# Tuning an antibody Fv against Oant_1614

The target is the UPF0386 protein Oant_1614, or possibly one domain of it. Its binding site is an arginine-rich patch of loops, flanked by helices and a strand.

Target sequence: MNISRMEQRVLHVLAQGGYIRHQREDGHICEIECFTREGYLLSDCTMAVFQQLRRKRLIESRMGSPYRISFKGRENVRAQLNNR

Starting antibody Fv: VH: EVQLQESGPSLVKPSQTLSLTCSVTGDPDTFDSWSWIRKFPGNKLEYMGYINFDGYTDYHPSLKSRISITRDTSKNQYYLQLNSVTTEDTATYYCASGLIAVWGAGTTVTVSS VL: DIVLTQSPATLSVTPGDSVSLSCRASQSISNYLHWYQQKSHESPRLLIKYASTLASGIPSRFSGSGSGTDFTLSINSVETEDFGMYFCQQDERPPYTFGGGTKLEIK

The predicted pose of the binder on its target:
């Protein structure tokens, strides 16, 4: 699976325990905020990056909670580390 | 609050198709996925599969040849179809939102001649 | 498939006792382990998510611990409404699986 450099950066943050909070309005996600495990806001995670990660099933929302890295996302991160 | 209600027949004959409906009320767009789970006599739970917001499905490998999970987003309804049932499919069937975060009330289905 | 083994199968206690329920995974699932309660004639209710995070509305006498393969649900001072079935469930990877359950019953 091909992912952009920005998508890779966000995925690595999520793999370390980061998460993406979201707000919905009229059934649509209208705002997102990406946080590191320590609680720092990651401004590089734009709505466009978020929607690409979601569409590629690299992130998911479970238990009614913020978006977190999926199993597929964790596999993607591991594959990239092995190629280094 | 999201509420889920299962509906469908309580008795199905062997070799027939089991068809169940999950009706979702409240804020159905809070969650990205909807699942079917069943509980057998003896309290064994089996995660059957799910459907995602974009129509992607993932099924338990043991059911993949005979299960179908579909949706009608305009009605906020999610459907389970299980083909070629046997008495071993007798169970209480649940739908759930947020993968397995909020469960419906469940509906008991008996497969018997 | 990841197998979750719960023990004991049945735990008989008196209200006021403190108890621990075990769930062991056949391979590492990190913290992707969740606990559910199911009382008689009710649907399952989420108690603990991600091994140790208390779900909304769940009393603080419930707690979870563990990571990797060994997980524990603890109930401090069991109340009469706590009797029922307890299941662990993993969603680290498909197919998602449940443990066989522990029945908590009155002694």
């Amino acid at each position: 699976m091909n992912i952009s450099r920005m998508e890779q950066r966000v995925l690595h943050v999520l793999a370390q325990g980061g998460y993406i909070r979201h707000q919905r309005e009229d059934g649509h996600i209208c705002e997102i905020e990406c946080f590191t495990r320590e609680g720092y806001l990651l401004s590089d995670c734009t709505m466009a990056v978020f929607q690409q990660l979601r569409r590629k099933r690299l992130i998911e929302s479970r238990m009614g909670s913020p978006y977190r890295i999926s199993f597929k996302g964790r596999e993607n991160v591991r594959a990239q580390l092995n190629n280094r | 609050e999201v509420q889920l209600q299962e509906s469908g027949p309580s008795l199905v004959k062997p070799s027939q198709t089991l068809s169940l409906t999950c009706s979702v009320t409240g804020d159905p767009d809070t969650f990205d996925s909807w699942s079917w789970i069943r509980k057998f006599p003896g309290n064994k739970l089996e995660y059957m599969g799910y459907i995602n917001f974009d129509g992607y499905t993932d099924y338990h490998p043991s059911l993949k040849s005979r299960i179908s999970i579909t949706r009608d987003t305009s009605k906020n309804q999610y459907y389970l179809q299980l083909n070629s049932v046997t008495t071993e499919d007798t169970a209480t069937y649940y739908c759930a939102s947020g993968l397995i975060a909020v469960w419906g009330a469940g509906t008991t289905v008996t497969v018997s001649s | 498939d990841i197998v979750l083994t719960q023990s004991p199968a049945t735990l008989s206690v008196t209200p006021g006792d403190s108890v621990s329920l075990s769930c062991r995974a056949s391979q590492s699932i990190s913290n992707y382990l969740h606990w559910y309660q199911q009382k008689s004639h009710e649907s399952p209710r989420l108690l603990i998510k991600y091994a140790s995070t208390l779900a909304s509305g769940i009393p603080s006498r419930f707690s979870g611990s563990g990571s990797g393969t060994d997980f524990t649900l603890s109930i401090n001072s069991v109340e009469t409404e706590d009797f029922g079935m307890y299941f662990c469930q993993q969603d680290e990877r498909p197919p998602y699986t449940f443990g066989g359950g522990t029945k908590l019953e009155i002694k």

Nothing here is measured in a lab: structures and binding outcomes are all computed predictions.

Binder residues carry H: or L: for the heavy or light chain, and unprefixed residues belong to the target. Numbering runs sequentially along each chain. Each variant is built on and compared with the baseline, the best design so far.

At the outset, the heavy chain reaches Arg24, Arg54 and Arg57, the light chain meets Phe71 and Arg74, and both converge on the loop bearing Arg62 and Met63.

## H:G98E/L:N31D

H:Gly98, in CDR-H3, shares a backbone hydrogen bond with Met63, while L:Asn31, in CDR-L1, has no lasting contact. After these changes, the binder is predicted to bind tighter.

L:Asp31 forms a salt bridge with Arg68, and framework residue L:Lys49 gains a hydrogen bond to the Met63 backbone. H:Glu98 loses glycine's bond and only grazes the loop. The new charge pair plausibly outweighs that loss, and this variant becomes the baseline.

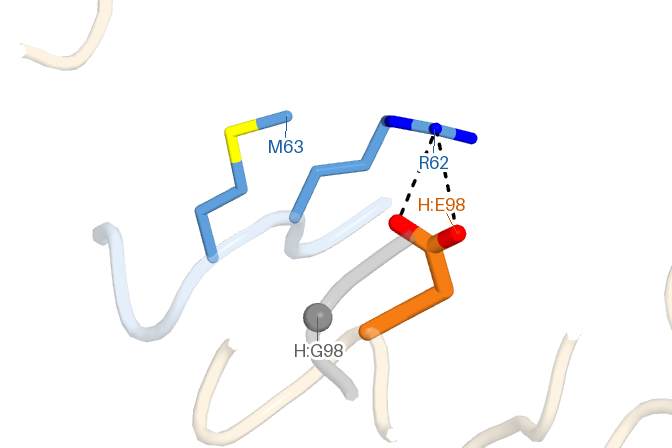
H:G98E beside Arg62 and Met63, with the old side chain in gray, the new one in orange and target residues in blue. Throughout, dashed lines are the polar contacts of just the one model drawn; some don't hold up in repeat predictions, and the text doesn't count them.

## L:D31S/L:Y32F

L:Asp31 pairs with Arg68, and its neighbor L:Tyr32 lies against Arg74 and hydrogen-bonds to it. Predicted affinity falls far below the baseline.

The variant has no reliable modelled pose, so its contacts are unknown. Removing a carboxylate and a hydroxyl together may leave too little to hold these arginines.

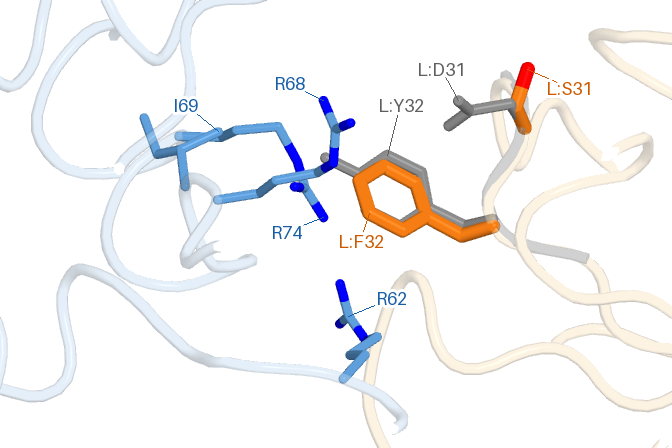
L:D31S/L:Y32F with Arg62, Arg68, Ile69 and Arg74.

## H:E98G/H:L99F

In CDR-H3, H:Glu98 skims Arg62, Met63 and Gly64, and H:Leu99 just brushes Ser61. Against the baseline, this pair wins on predicted binding by a wide margin.

The restored glycine recovers its backbone bond with Met63. H:Phe99 rests against Arg62 and Met63, and L:Tyr96 gains a hydrogen bond to Arg62. Glycine probably lets the backbones approach, while a flat ring suits both arginine and methionine, though their contributions cannot be separated. Both changes join L:Asp31 in the new baseline.

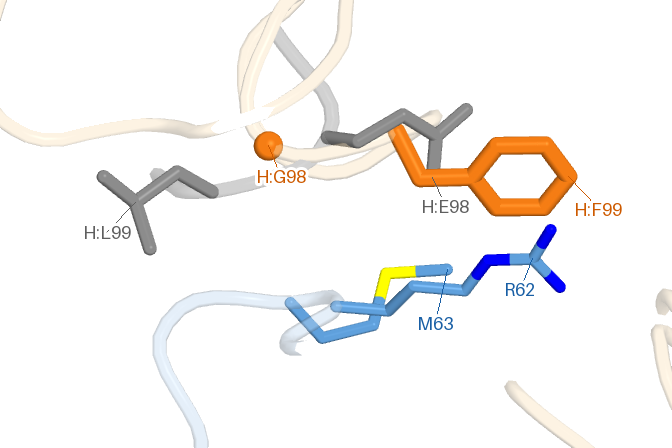
H:E98G/H:L99F near Arg62 and Met63, with the old binder overlaid on the new pose.

## H:Y50E/H:F99K

H:Tyr50, in CDR-H2, only grazes Arg62, whereas H:Phe99 sits against Arg62 and Met63. With these changes, the binder is expected to bind more loosely.

H:Glu50 finds no partner. H:Lys99 stays on Arg62 and forms a salt bridge with Glu60, but leaves Met63, and L:His34 loses its Met63 contact too. The added bridge apparently cannot repay the lost packing.

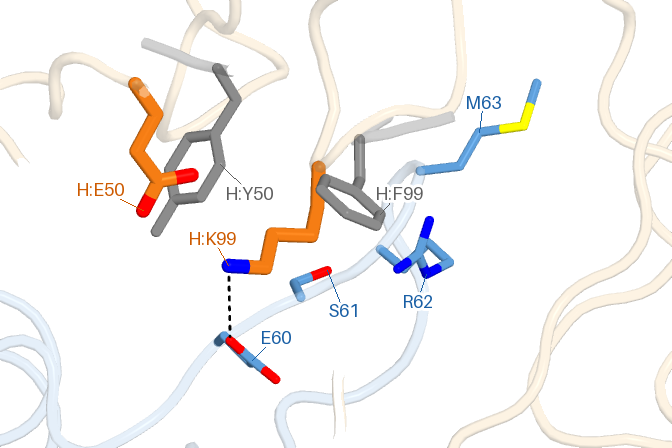
H:Y50E/H:F99K with Glu60, Ser61, Arg62 and Met63.

## H:D32V/L:Y32Q

H:Asp32, in CDR-H1, forms salt bridges with Arg24 and Arg54 and a hydrogen bond with Tyr67. L:Tyr32 lies against Arg68 and Arg74, hydrogen-bonding to the latter. Expected affinity is far lower than the baseline's.

No dependable pose emerges. Valine cannot replace aspartate's polar bonds and glutamine has no ring, so the binder may lose its hold on both sides of the site.

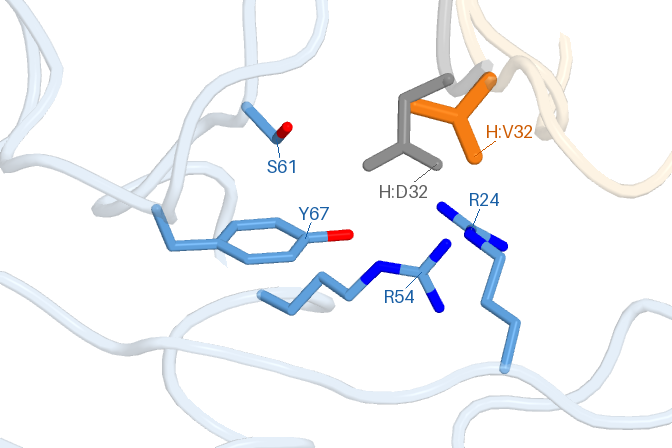
H:D32V with Arg24, Arg54, Ser61 and Tyr67, the variant overlaid on the earlier design's pose.

## H:F99M/L:D31S

H:Phe99 covers Arg62 and Met63, and L:Asp31 holds Arg68. Against the baseline, the variant loses heavily on computed binding.

H:Met99 keeps Arg62 but not Met63. L:Ser31 makes no stable contact, and L:Tyr32 slips off Arg68. Either change could be responsible, since methionine lacks the ring's broad face and serine lacks the charge.

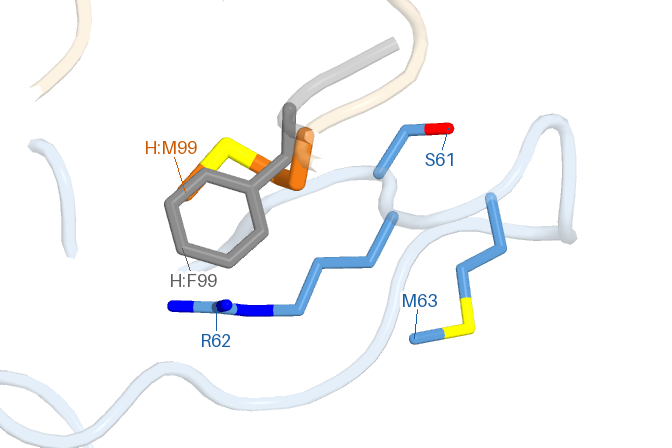
H:F99M with Ser61, Arg62 and Met63.

## H:D58Y/H:I100E

H:Asp58, in CDR-H2, has no regular target contact, and H:Ile100, in CDR-H3, hardly reaches Met63. After these changes, the binder is predicted to bind much more loosely.

Each new residue is as uninvolved as the old one, so the contacts do not explain the drop. One possibility is that isoleucine supports the shape of CDR-H3 in a way glutamate cannot.

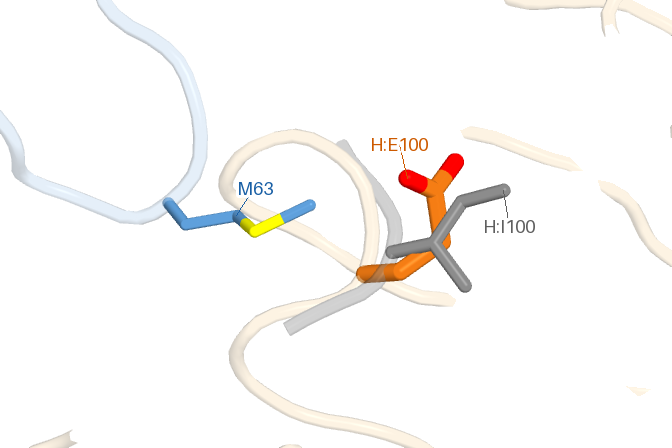
H:I100E beside Met63.

## H:T30V/L:Y32K

H:Thr30, in CDR-H1, brushes Arg24, while L:Tyr32 engages Arg68 and Arg74. Predicted affinity ends up far below the baseline.

H:Val30 gains a backbone hydrogen bond with Arg24. L:Lys32, however, gives up the tyrosine's contacts and puts a positive charge near Arg74. Repulsion in place of ring packing is the likelier culprit.

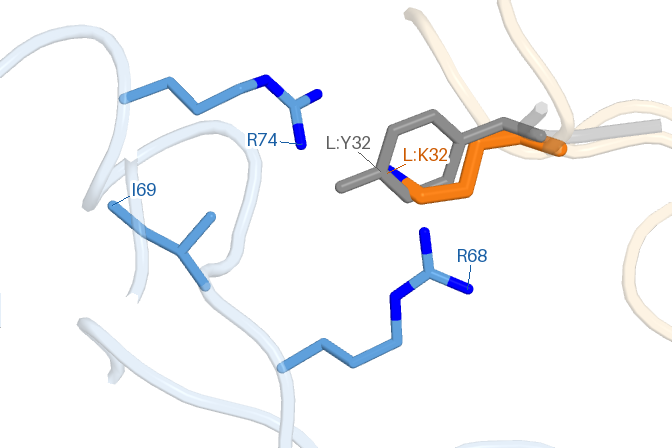
L:Y32K with Arg68, Ile69 and Arg74.

## H:F53W/H:Y56I

In CDR-H2, H:Phe53 leans on Arg54 and H:Tyr56 on Arg57. This pair roughly ties with the baseline on predicted binding.

H:Trp53 and H:Ile56 keep the same partners, suggesting that these positions accept more than one bulky, nonpolar shape. With no clear gain, the baseline stays.

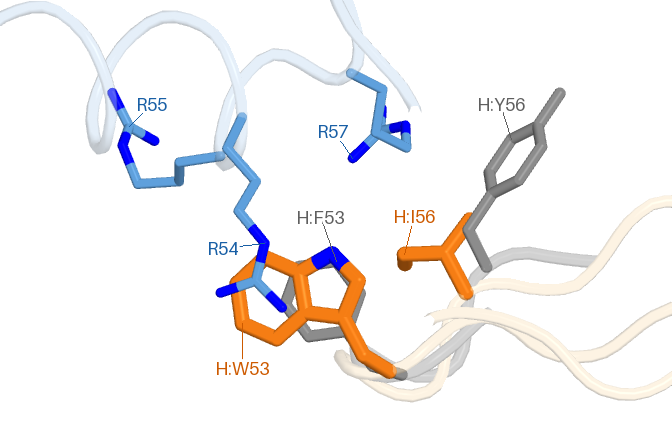
H:F53W/H:Y56I with Arg54, Arg55 and Arg57.

## H:F99E/H:A101N

H:Phe99 contacts Arg62 and Met63, and H:Ala101, also in CDR-H3, touches Met63. With these replacements, the binder is expected to bind far more loosely.

H:Asn101 still reaches Met63, but H:Glu99 leaves it and, while staying on Arg62, sits close to the like-charged Glu60. The H:Gly98 backbone bond and the bridge from H:Asp32 to Arg24 disappear. Even on this basic surface, an acid seems to need the right neighbors.

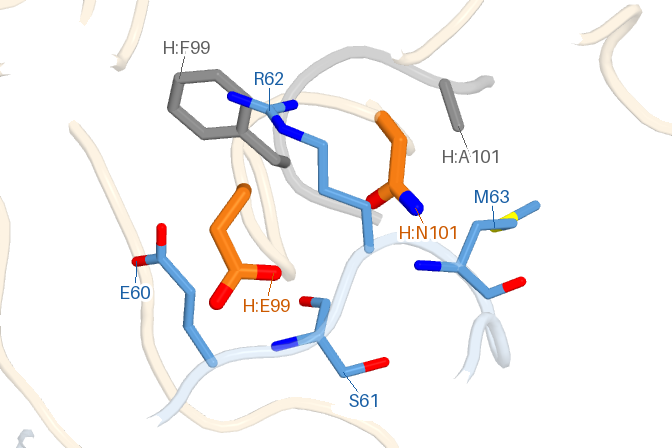
H:F99E/H:A101N with Glu60, Ser61, Arg62 and Met63.

## H:N52K/L:D91S

H:Asn52, in CDR-H2, lightly touches Arg57, and L:Asp91, in CDR-L3, forms a salt bridge with Arg62. Computed affinity is much lower than the baseline's.

The pose shifts, with H:Lys52 making no lasting contact and L:Ser91 only skimming Arg62. H:Asp54 picks up a bridge to Arg57, but that probably cannot replace the central charge pair.

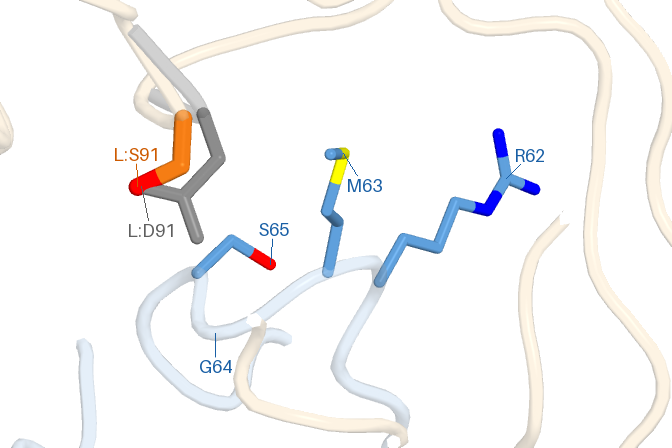
L:D91S with Arg62, Met63, Gly64 and Ser65, the old binder overlaid on the new pose.

## H:F53Y/H:A101V

H:Phe53 rests on Arg54, and H:Ala101 on Met63. Against the baseline, this variant loses on modelled binding.

H:Tyr53 adds a hydrogen bond to Arg54, and H:Val101 still touches Met63. However, L:Tyr50 now meets Met63 while framework residue L:Leu46 loses it. The larger valine may disturb the fit there, though the contacts give no clear cause.

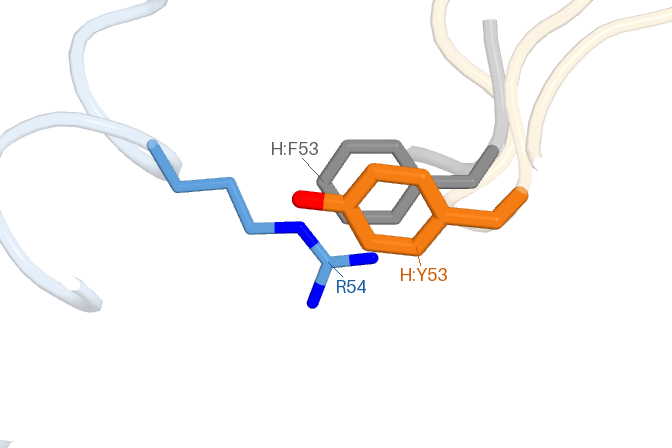
H:F53Y beside Arg54.

## H:D29L/L:D31E

H:Asp29, in CDR-H1, touches Gly27 and makes a backbone hydrogen bond with Arg24, while L:Asp31 pairs with Arg68. After these changes, the binder is predicted to bind much more weakly.

The modelled pose is too uncertain to read. Glutamate keeps the charge, so its extra length may be a poor fit, or leucine may unsettle CDR-H1.

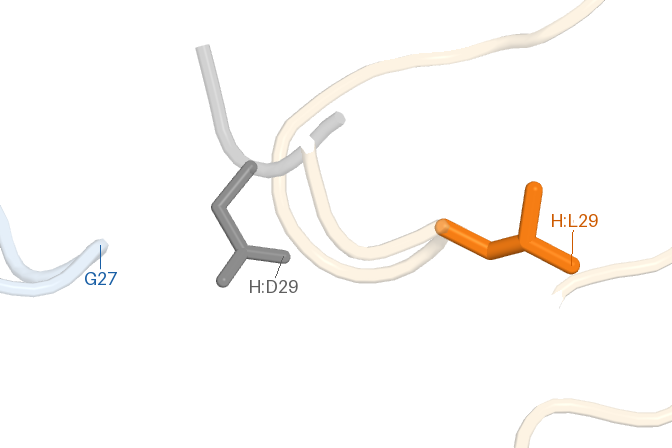
H:D29L near Gly27, with the variant overlaid on the earlier design's pose.

## H:Y56F/L:D31Y

H:Tyr56 lies against Arg57, and L:Asp31 bridges to Arg68. Predicted affinity drops far below the baseline.

H:Phe56 preserves its contact, but L:Tyr31 only grazes Arg68, and L:Tyr32 loses that arginine as well. Since H:56 tolerates isoleucine in another variant, the missing salt bridge is the stronger suspect.

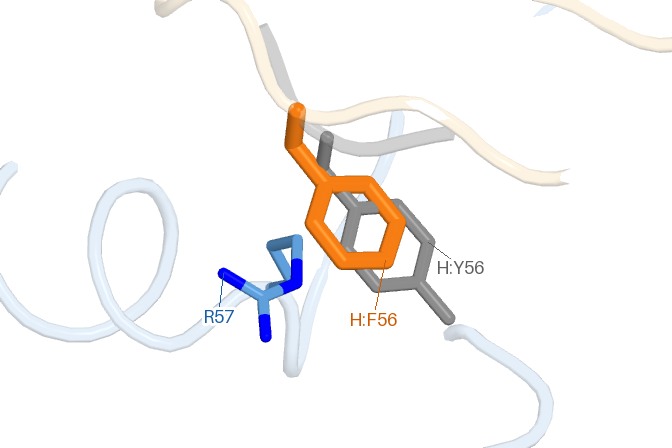
H:Y56F beside Arg57.

## H:Y50W/L:H34M

H:Tyr50 brushes Arg62, and L:His34, in CDR-L1, sits against Met63. Against the baseline, the pair loses on predicted binding by a large margin.

H:Trp50 makes no consistent contact, and L:Met34 touches Arg62 instead of Met63. The hydrogen bonds from L:Lys49 to Met63 and from L:Tyr96 to Arg62 vanish, suggesting that the cradle around this loop is distorted.

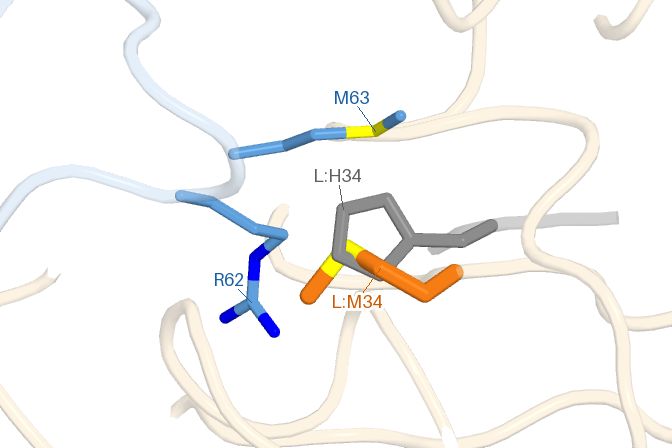
L:H34M with Arg62 and Met63.

## H:D29F/L:Y32W

H:Asp29 contacts Gly27 and bonds through its backbone to Arg24. L:Tyr32 lies against Arg68 and Arg74 and hydrogen-bonds to Arg74. With these changes, the binder is expected to bind more loosely.

H:Phe29 keeps Gly27 and L:Trp32 keeps both arginines, but each loses its hydrogen bond. Larger rings seem to preserve the packing without replacing those polar links.

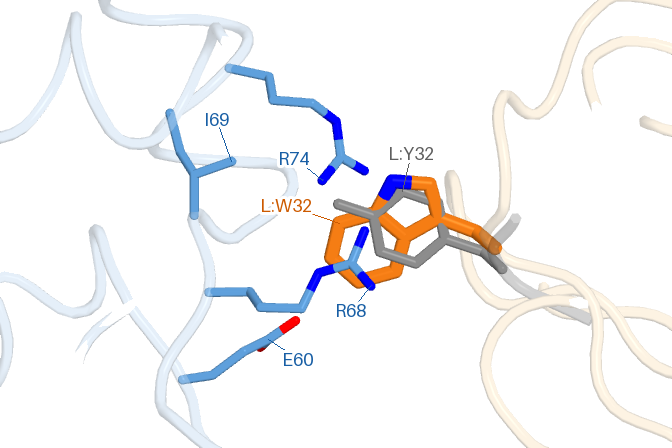
L:Y32W with Glu60, Arg68, Ile69 and Arg74.

## The final design

The best design is the baseline reached with H:E98G/H:L99F. Because H:98 returns to glycine, it differs from the start only by H:L99F/L:N31D. It is predicted to bind far better than the starting Fv, with a confidently modelled interface.

Final sequence: VH: EVQLQESGPSLVKPSQTLSLTCSVTGDPDTFDSWSWIRKFPGNKLEYMGYINFDGYTDYHPSLKSRISITRDTSKNQYYLQLNSVTTEDTATYYCASGFIAVWGAGTTVTVSS VL: DIVLTQSPATLSVTPGDSVSLSCRASQSISDYLHWYQQKSHESPRLLIKYASTLASGIPSRFSGSGSGTDFTLSINSVETEDFGMYFCQQDERPPYTFGGGTKLEIK

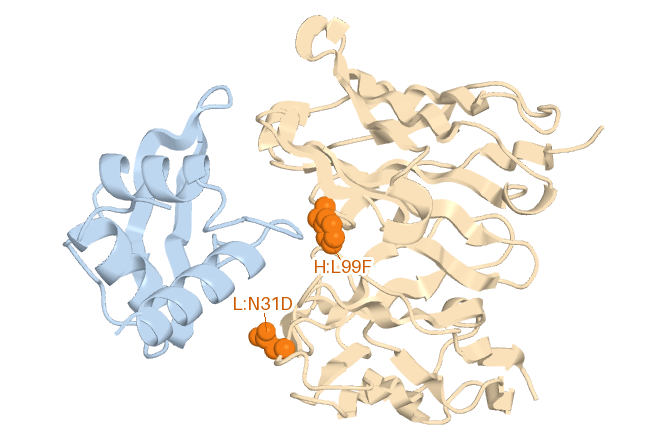
The whole final complex, with the target in pale blue, the binder in pale orange and side chains that differ from the start as orange spheres.

## What this target wants

Every variant pairs two changes, so single-position preferences are inferences. At the center, the predictions favor a snug cradle for Arg62 and Met63. H:Gly98 supplies a backbone bond, H:Phe99 lays a ring against both residues, and a small H:Ala101 joins L:His34, L:Leu46 and L:Lys49 around Met63. L:Asp91 and L:Tyr96 give Arg62 its polar partners.

Around that center, they favor well-placed acids: L:Asp31 for Arg68, H:Asp32 for Arg24 and Arg54, and the untested L:Glu92 for Arg74. Tyrosine suits L:32, offering both a ring and a hydroxyl, and H:Asp29 is best kept for its backbone bond with Arg24. H:53 and H:56 appear more forgiving, accepting other bulky side chains against Arg54 and Arg57.

The predictions disfavor removing those aspartates, placing a positive charge beside Arg74 or a negative one beside Glu60, and trading Met63 packing for a new polar contact. Even residues with little target contact, such as H:Tyr50 and H:Ile100, appear safer left alone.